# Editing a helical minibinder against an Arabidopsis lipid transfer protein

The target was non-specific lipid transfer protein GPI-anchored 8 from Arabidopsis thaliana: QFFGDVQQAMRCVAKLMPCQPYIHLSIPPPPLCCNPMKQIAEKDVSCLCTAFKHPDLLRFLALTKENAIKILDSCGINHDPSVCNKTNPSSPAALPEAATS

The starting design was an 89-residue minibinder: SLEEELEKIRERQKEKFKQMAKGLRTVLRKLVREEAKGKGLSEEEISEAVEELYEENIEEIKRINAAILPELLRIQKKLHRAEKKKKNN

In silico complex, binder last:
């Protein structure tokens, strides 16, 4: 069975699932949401990029790339929204916007 | 109010999980068909892959949802206490 990309996409999108309730709220998301987001944004960027490549799966969880990025911001997580468009995901784009609240 | 929005979202989360459990095979089939494009898999082979992926993922999704609902309830209770405190000051 050659469906490893599908399984990786499921694994990655499932990590975003605890954030579902907080997409439209103005409160800071709890660690149940933010901790998995931080792990993938900092240590497993390819997982984040895989999730963003499957918009049907994100929509299945009532998520979009845009509201996942909002959640990253609400969690105070450094992220480079262009990292998935590049071949070098460790690019130092973290430098300028880290202080934005 | 935010407390009312959290109650709506908690109820919506329960319904969303039911929809996710019912629809998981459908979305997996779509993804499996895209991945299998040009490989000549039969519908039986596609269905076997879908069931394997479903079984790999459904228990994790259940576990995550079971963690989400108590967290929402805890936050809702905190906001309710904070709201009462504000009114009593």
């Amino acid at each position: 069975q050659f469906f490893g990309d599908v399984q990786q996409a499921m694994r990655c999108v499932a990590k975003l699932m605890p954030c579902q309730p907080y997409i439209h709220l103005s409160i800071p998301p709890p660690p149940l949401c933010c901790n998995p987001m931080k792990q993938i944004a900092e240590k497993d960027v390819s997982c984040l990029c895989t999730a963003f490549k499957h918009p049907d799966l994100l929509r299945f969880l009532a998520l979009t790339k845009e509201n996942a990025i909002k959640i990253l911001d609400s969690c105070g997580i450094n992220h480079d929204p262009s990292v998935c468009n590049k071949t070098n995901p460790s690019s130092p784009a973290a430098l300028p916007e880290a202080a934005t609240s | 109010s935010l407390e009312e929005e959290l109650e709506k979202i908690r109820e919506r989360q329960k319904e969303k999980f039911k929809q996710m459990a019912k629809g998981l095979r459908t979305v997996l089939r779509k993804l499996v068909r895209e991945e299998a494009k040009g490989k000549g898999l039969s519908e039986e082979e596609i269905s076997e892959a879908v069931e394997e992926l479903y079984e790999e993922n459904i228990e994790e999704i259940k576990r995550i949802n079971a963690a989400i609902l108590p967290e929402l309830l805890r936050i809702q209770k905190k906001l309710h206490r904070a709201e009462k405190k504000k009114k009593n000051n």

The site was largely helical and hydrophobic. Target M10, M17, L57 and F60 formed its middle, with F3 and V6 toward one end and P18, P21 and Y22 toward the other. Target Q7, Q20 and D56 offered polar partners. The binder met this surface with two helices joined by a loop.

All structures were computed, and the effect of each edit was inferred from those predictions rather than measured. Each candidate was made from, and compared with, the working design, meaning the best so far.

## L6M/G23N/V27L

L6M/G23N/V27L was predicted to boost binding and became the working design. In the first helix, the longer L27 kept valine's contacts with target L57 and F60 and also reached D56. N23 rested against target F60, which glycine had only grazed, while M6 lost leucine's contact with target L25. Elsewhere, binder E35 gained hydrogen bonds to the backbone of target G4 and D5. Fuller coverage around target F60 may have helped, though no edit was tested alone.

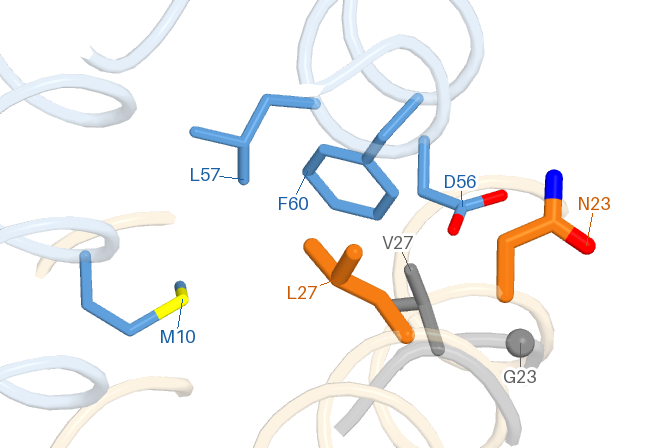
V27L and G23N beside target D56, L57 and F60, with old side chains gray, new ones orange and target residues blue. Throughout, dashed lines are the polar contacts of just the one model drawn; some don't hold up in repeat predictions, and the text doesn't count them.

## L28V/V32M/I61V

L28V/V32M/I61V was predicted to bind far worse and was discarded. V28 still met target M10, and M32 added target V6 to its contact with F3. In the second helix, V61 kept target M17 but lost F60. Binder E35 also lost its new backbone bonds. The shorter valines may have loosened the hydrophobic middle, or methionine may have displaced the target's N-terminal end.

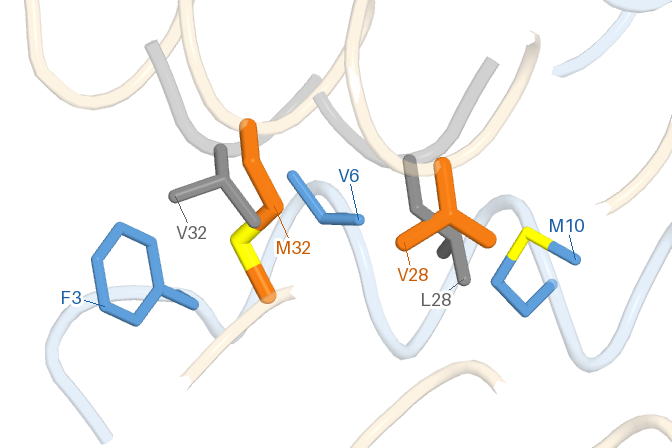
V32M and L28V near target F3, V6 and M10.

## I61L

A slight boost in binding was predicted for I61L, which was carried forward. Leucine touched target M17 and F60 just as isoleucine had, while binder F17 and I68 gained contact with target M17. Moving the side-chain branch away from the backbone perhaps let these neighbors settle around the methionine.

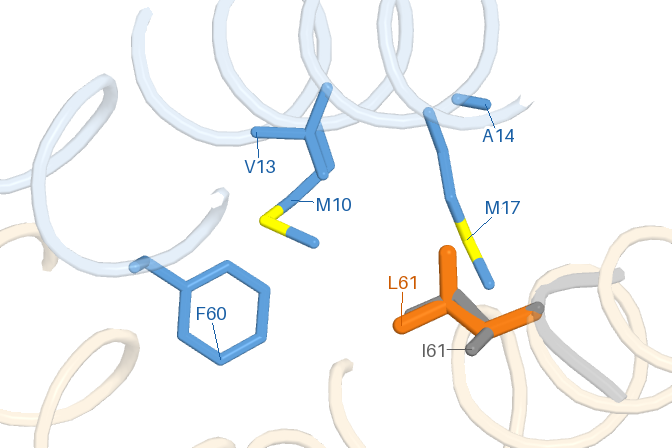
I61L among target M10, M17 and F60.

## M20Y

M20Y left predicted binding about the same and was not kept. This first-helix tyrosine retained methionine's contacts with target M17 and F60 and added L61. However, binder F17 and I68 came away from target M17, so the ring seems to have traded one set of contacts for another.

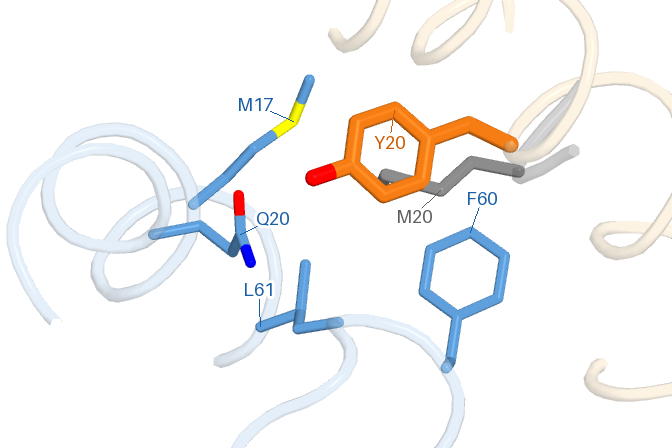
M20Y beside target M17, Q20, F60 and L61.

## K37A/I64V/K84Q

K37A/I64V/K84Q was predicted to bind about equally well, so the working design stood. Binder positions 37, in the loop, and 84, late in the second helix, had no lasting target contact before or after. The smaller V64 lost target A14 but stayed against M17 and P18.

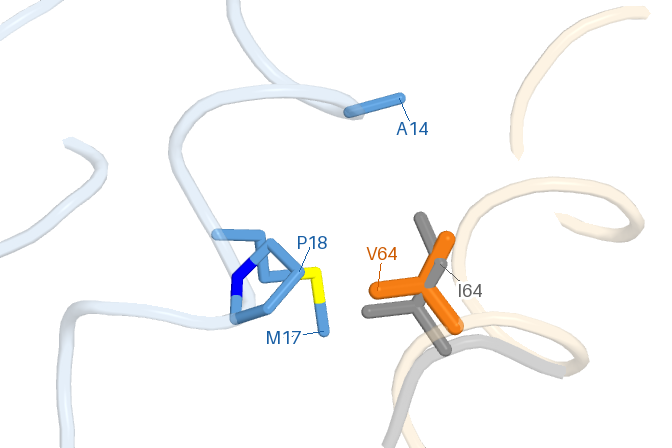
I64V facing target A14, M17 and P18.

## N23S/L27F/S47D

Predicted binding hardly moved with N23S/L27F/S47D, and it was set aside. S23 still met target F60, and position 47 remained off the interface. The F27 ring extended leucine's reach to target M10 and V13, but binder L61 lost target F60 and binder E34 lost a hydrogen bond to target H54. These losses may have offset the added hydrophobic surface.

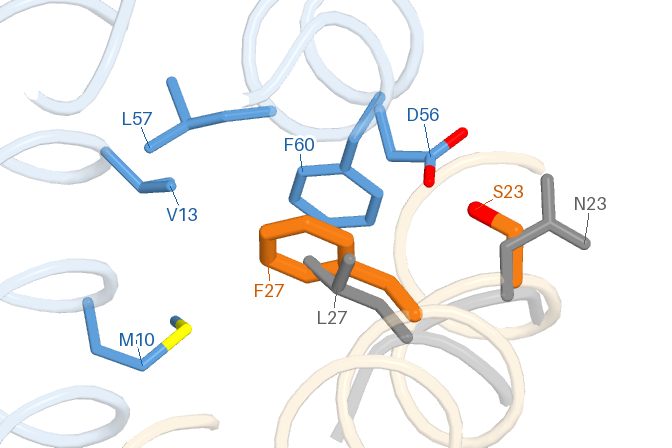
L27F and N23S near target M10, V13, L57 and F60.

## I68M

I68M made no appreciable difference to predicted binding and was dropped. In the second helix, flexible methionine preserved the contacts with target M17, P18 and P21 and reached L32. Binder A67 lost that same leucine, suggesting that packing had merely been redistributed.

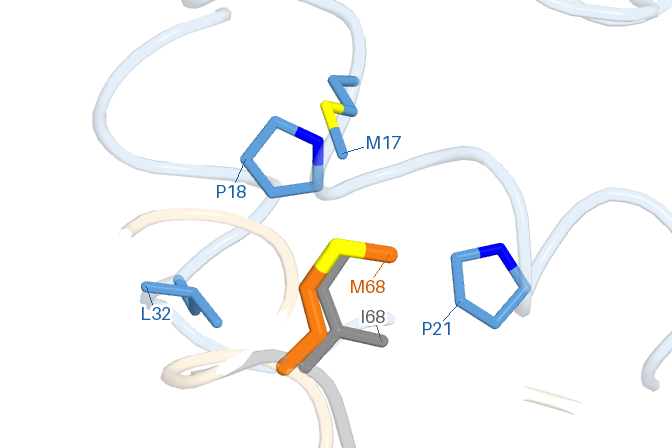
I68M beside target M17, P18, P21 and L32.

## I64V

On its own, I64V was predicted to leave binding essentially unchanged, and it was not adopted. Removing a methyl group again gave up target A14 while sparing M17 and P18. The alanine contact therefore appeared dispensable.

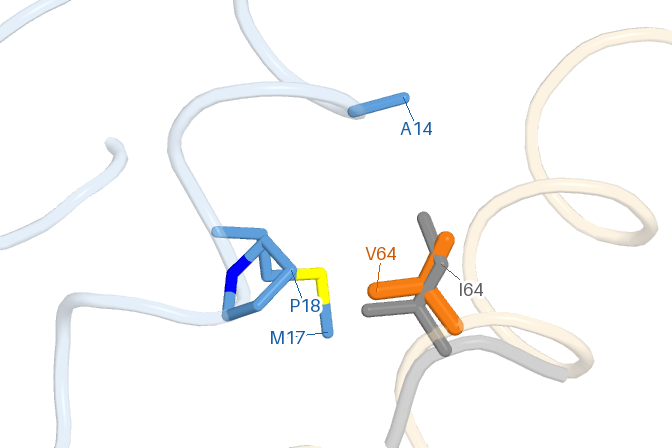
I64V with target A14, M17 and P18.

## L24F/I64V/P70A

L24F/I64V/P70A was predicted to bind slightly better and became the working design. F24 presented an aromatic ring to target M10 and F60, the partners leucine had used, and V64 again gave up target A14. Position 70 stayed clear of the target, but replacing proline restores a backbone hydrogen-bond donor and may have steadied the second helix. Since I64V alone had been neutral, the gain probably involved the other edits or the combination.

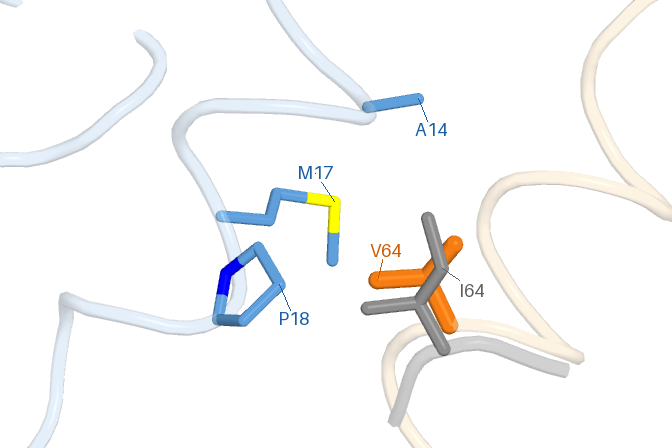
The I64V edit next to target A14, M17 and P18.

## I9A/Q19R/F24M

With I9A/Q19R/F24M, predicted binding stayed level, and nothing was carried forward. Shortening binder I9 removed its contact with target P21 while leaving L25. M24 kept target F60 but lost M10, and position 19 had no steady partner either way. Binder M6 gained target L25 and I27, possibly compensating.

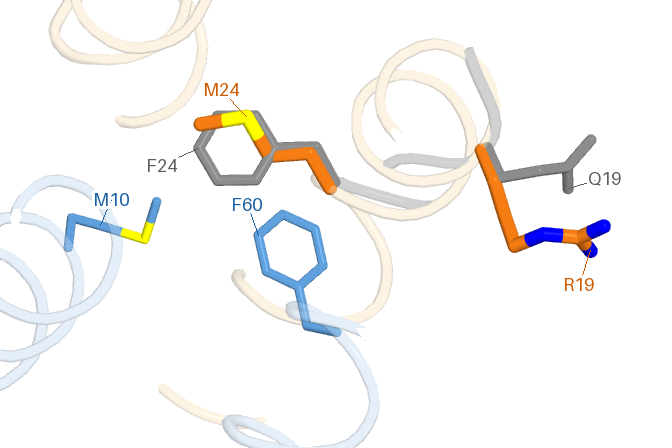
F24M and Q19R with target M10 and F60.

## I9A/F24M/L27F

I9A/F24M/L27F was predicted neither to boost nor to diminish binding, and was passed over. A9 and M24 gave up target P21 and M10 respectively, but F27 now reached target M10. Neighboring turns of the first helix could apparently share the job of covering this methionine.

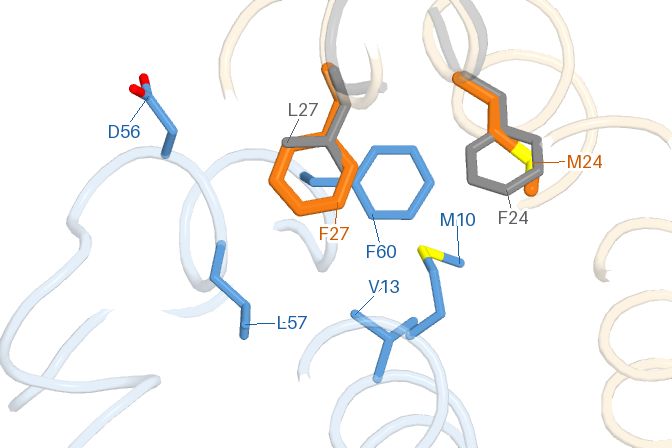
L27F and F24M around target M10, L57 and F60.

## K39S

K39S had little effect on predicted binding and was not retained. The loop lysine had only brushed target Q1, and serine made no persistent contact, consistent with a peripheral position that contributed little.

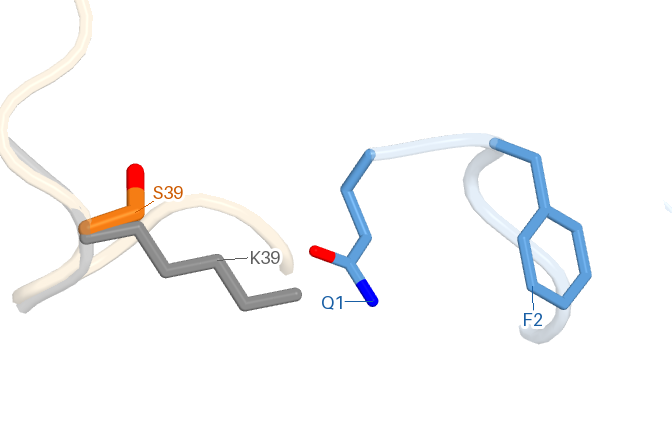
K39S near target Q1 and F2.

## I68Y/L72F/I75M

I68Y/L72F/I75M was predicted to diminish binding sharply and was rejected. Y68 kept target M17, P18 and P21, but F72 lost target P21, and both F72 and M75 only skimmed target Y22, where their predecessors had sat firmly. The hydrogen bond from binder Q13 to target Q20 also disappeared. The rings may have been too bulky for this proline-rich surface, although the edits were not separated.

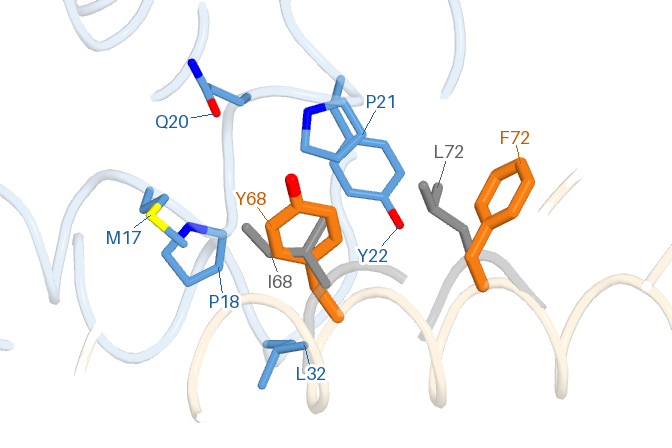
I68Y and L72F facing target M17, P18, P21 and Y22.

## F24M/V64I/R81E

F24M/V64I/R81E was predicted to bind much like the working design, which stayed in place. M24 lost target M10, I64 regained target A14, and the charge reversal at position 81 lay outside the interface. Modest hydrophobic exchanges at 24 and 64 again seemed tolerated.

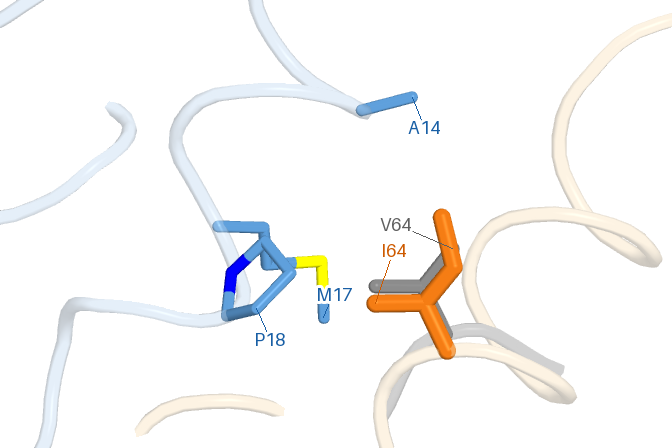
V64I beside target A14, M17 and P18.

## Q13L

Q13L was predicted to bind worse and was discarded. Glutamine in the first helix had formed a hydrogen bond with target Q20, whereas leucine only grazed target Q20 and P21. The likely cost was surrendering a polar interaction without gaining close packing in return.

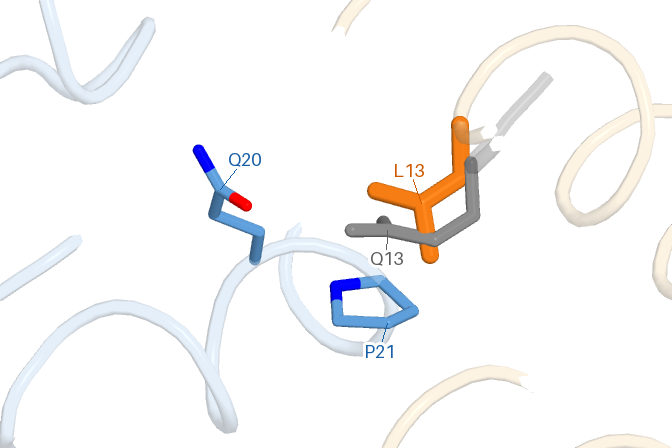
Q13L near target Q20 and P21.

## N23G/L27V/V64I

N23G/L27V/V64I was predicted to diminish binding, so these starting residues were not restored. V27 kept target F60 but lost D56 and L57. Position 23 made only glancing contact with target F60 either way, and I64 recovered target A14. Because exchanges at 64 had mattered little, the shortened side chain at 27 was a plausible cause, though glycine could also have destabilized the helix.

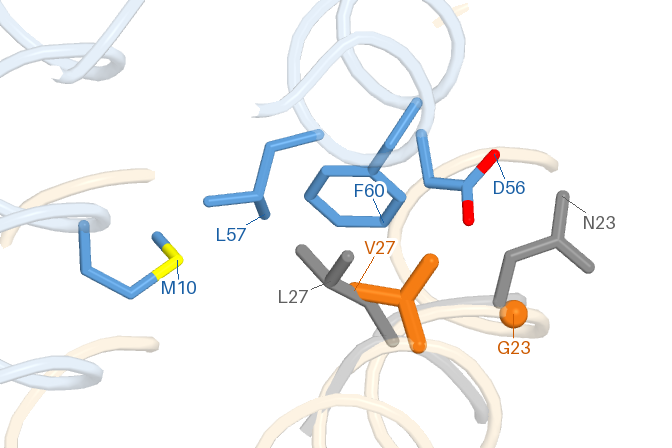
L27V and N23G beside target D56, L57 and F60.

## E35Q/L41N/N65W

Far worse binding was predicted for E35Q/L41N/N65W, and it was dropped. Binder E35 had formed hydrogen bonds with the backbone of target G4, D5 and V6, and Q35 kept only the bond to V6. A carboxylate suits the exposed amides at the start of a helix, which may have outweighed repulsion from target D5.

The loop's N41 gained a hydrogen bond to target Q1, and W65 pressed against target M17, which asparagine had scarcely reached. Meanwhile, binder F17 lost target M17 and binder Q13 lost target Q20, so crowding by tryptophan was another possible cause.

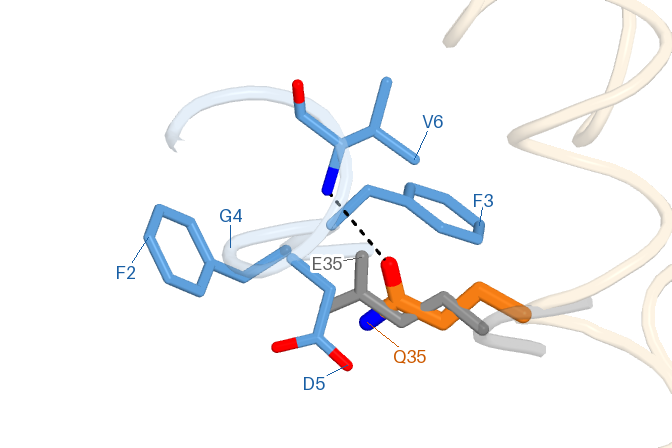
E35Q alongside target F3, G4, D5 and V6.

## Q13Y/K16N/F24L

Q13Y/K16N/F24L left predicted binding roughly unchanged and was not adopted. Y13 exchanged the hydrogen bond to target Q20 for packing against P21. N16 lay against target Q20 and hydrogen-bonded to it, where lysine had bonded to its backbone. L24 kept target M10 and F60. The new contacts at 13 or 16 may explain why losing glutamine was tolerated here, unlike in Q13L.

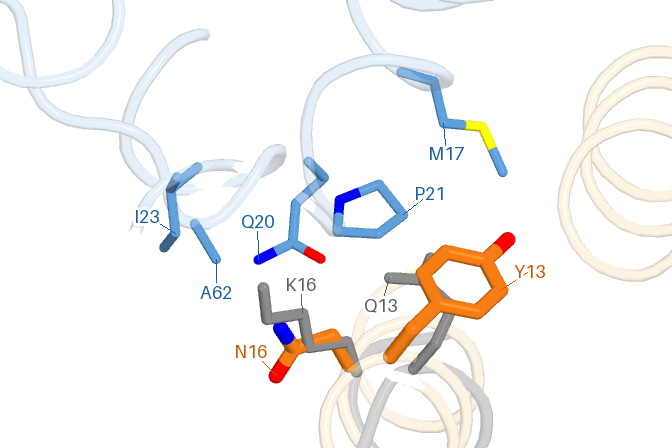
K16N and Q13Y near target M17, Q20, P21 and I23.

## The final design

The best design carried L6M/G23N/L24F/V27L/I61L/I64V/P70A. It had a confidently modelled interface and was predicted to bind far better than the start.

Its sequence was: SLEEEMEKIRERQKEKFKQMAKNFRTLLRKLVREEAKGKGLSEEEISEAVEELYEENIEELKRVNAAILAELLRIQKKLHRAEKKKKNN

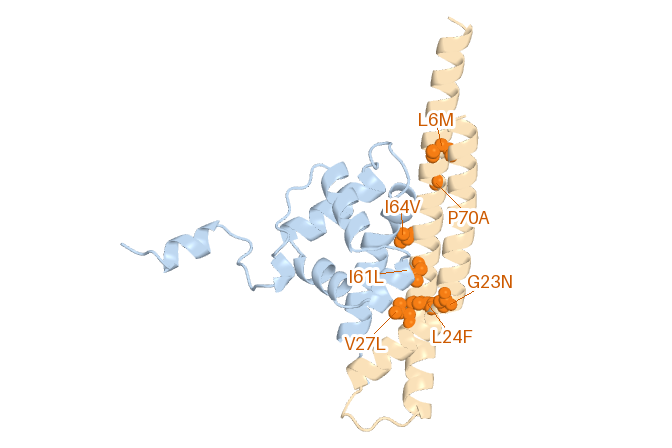
The whole final complex, with the target pale blue, the binder pale orange and side chains that differ from the start as orange spheres.

## What this target wants from a binder

The predictions favored hydrophobic side chains at binder positions 20, 24, 27, 28 and 61, covering target M10, M17, L57 and F60. Leucine was slightly preferred to isoleucine at 61, and candidates with leucine or phenylalanine at 27 fared better than those with valine. Position 24 accepted leucine, phenylalanine or methionine. Along target P18, P21 and Y22, the favored design kept aliphatic residues: V64 (isoleucine served similarly), I68, L72 and I75.

Around this core, the predictions favored keeping binder E35 against the target's N-terminal backbone and an amide side chain at 13 or 16 for target Q20. The final model also paired binder K30 with target D56 and binder N57 with target Q7, though neither position was edited.

The changes to avoid were Q13L alone and the combinations that shortened core side chains (L28V/V32M/I61V and N23G/L27V/V64I), enlarged those facing the target's prolines (I68Y/L72F/I75M), or removed the carboxylate while adding bulk (E35Q/L41N/N65W). Reaching additional target residues with a larger side chain did not reliably improve predicted binding.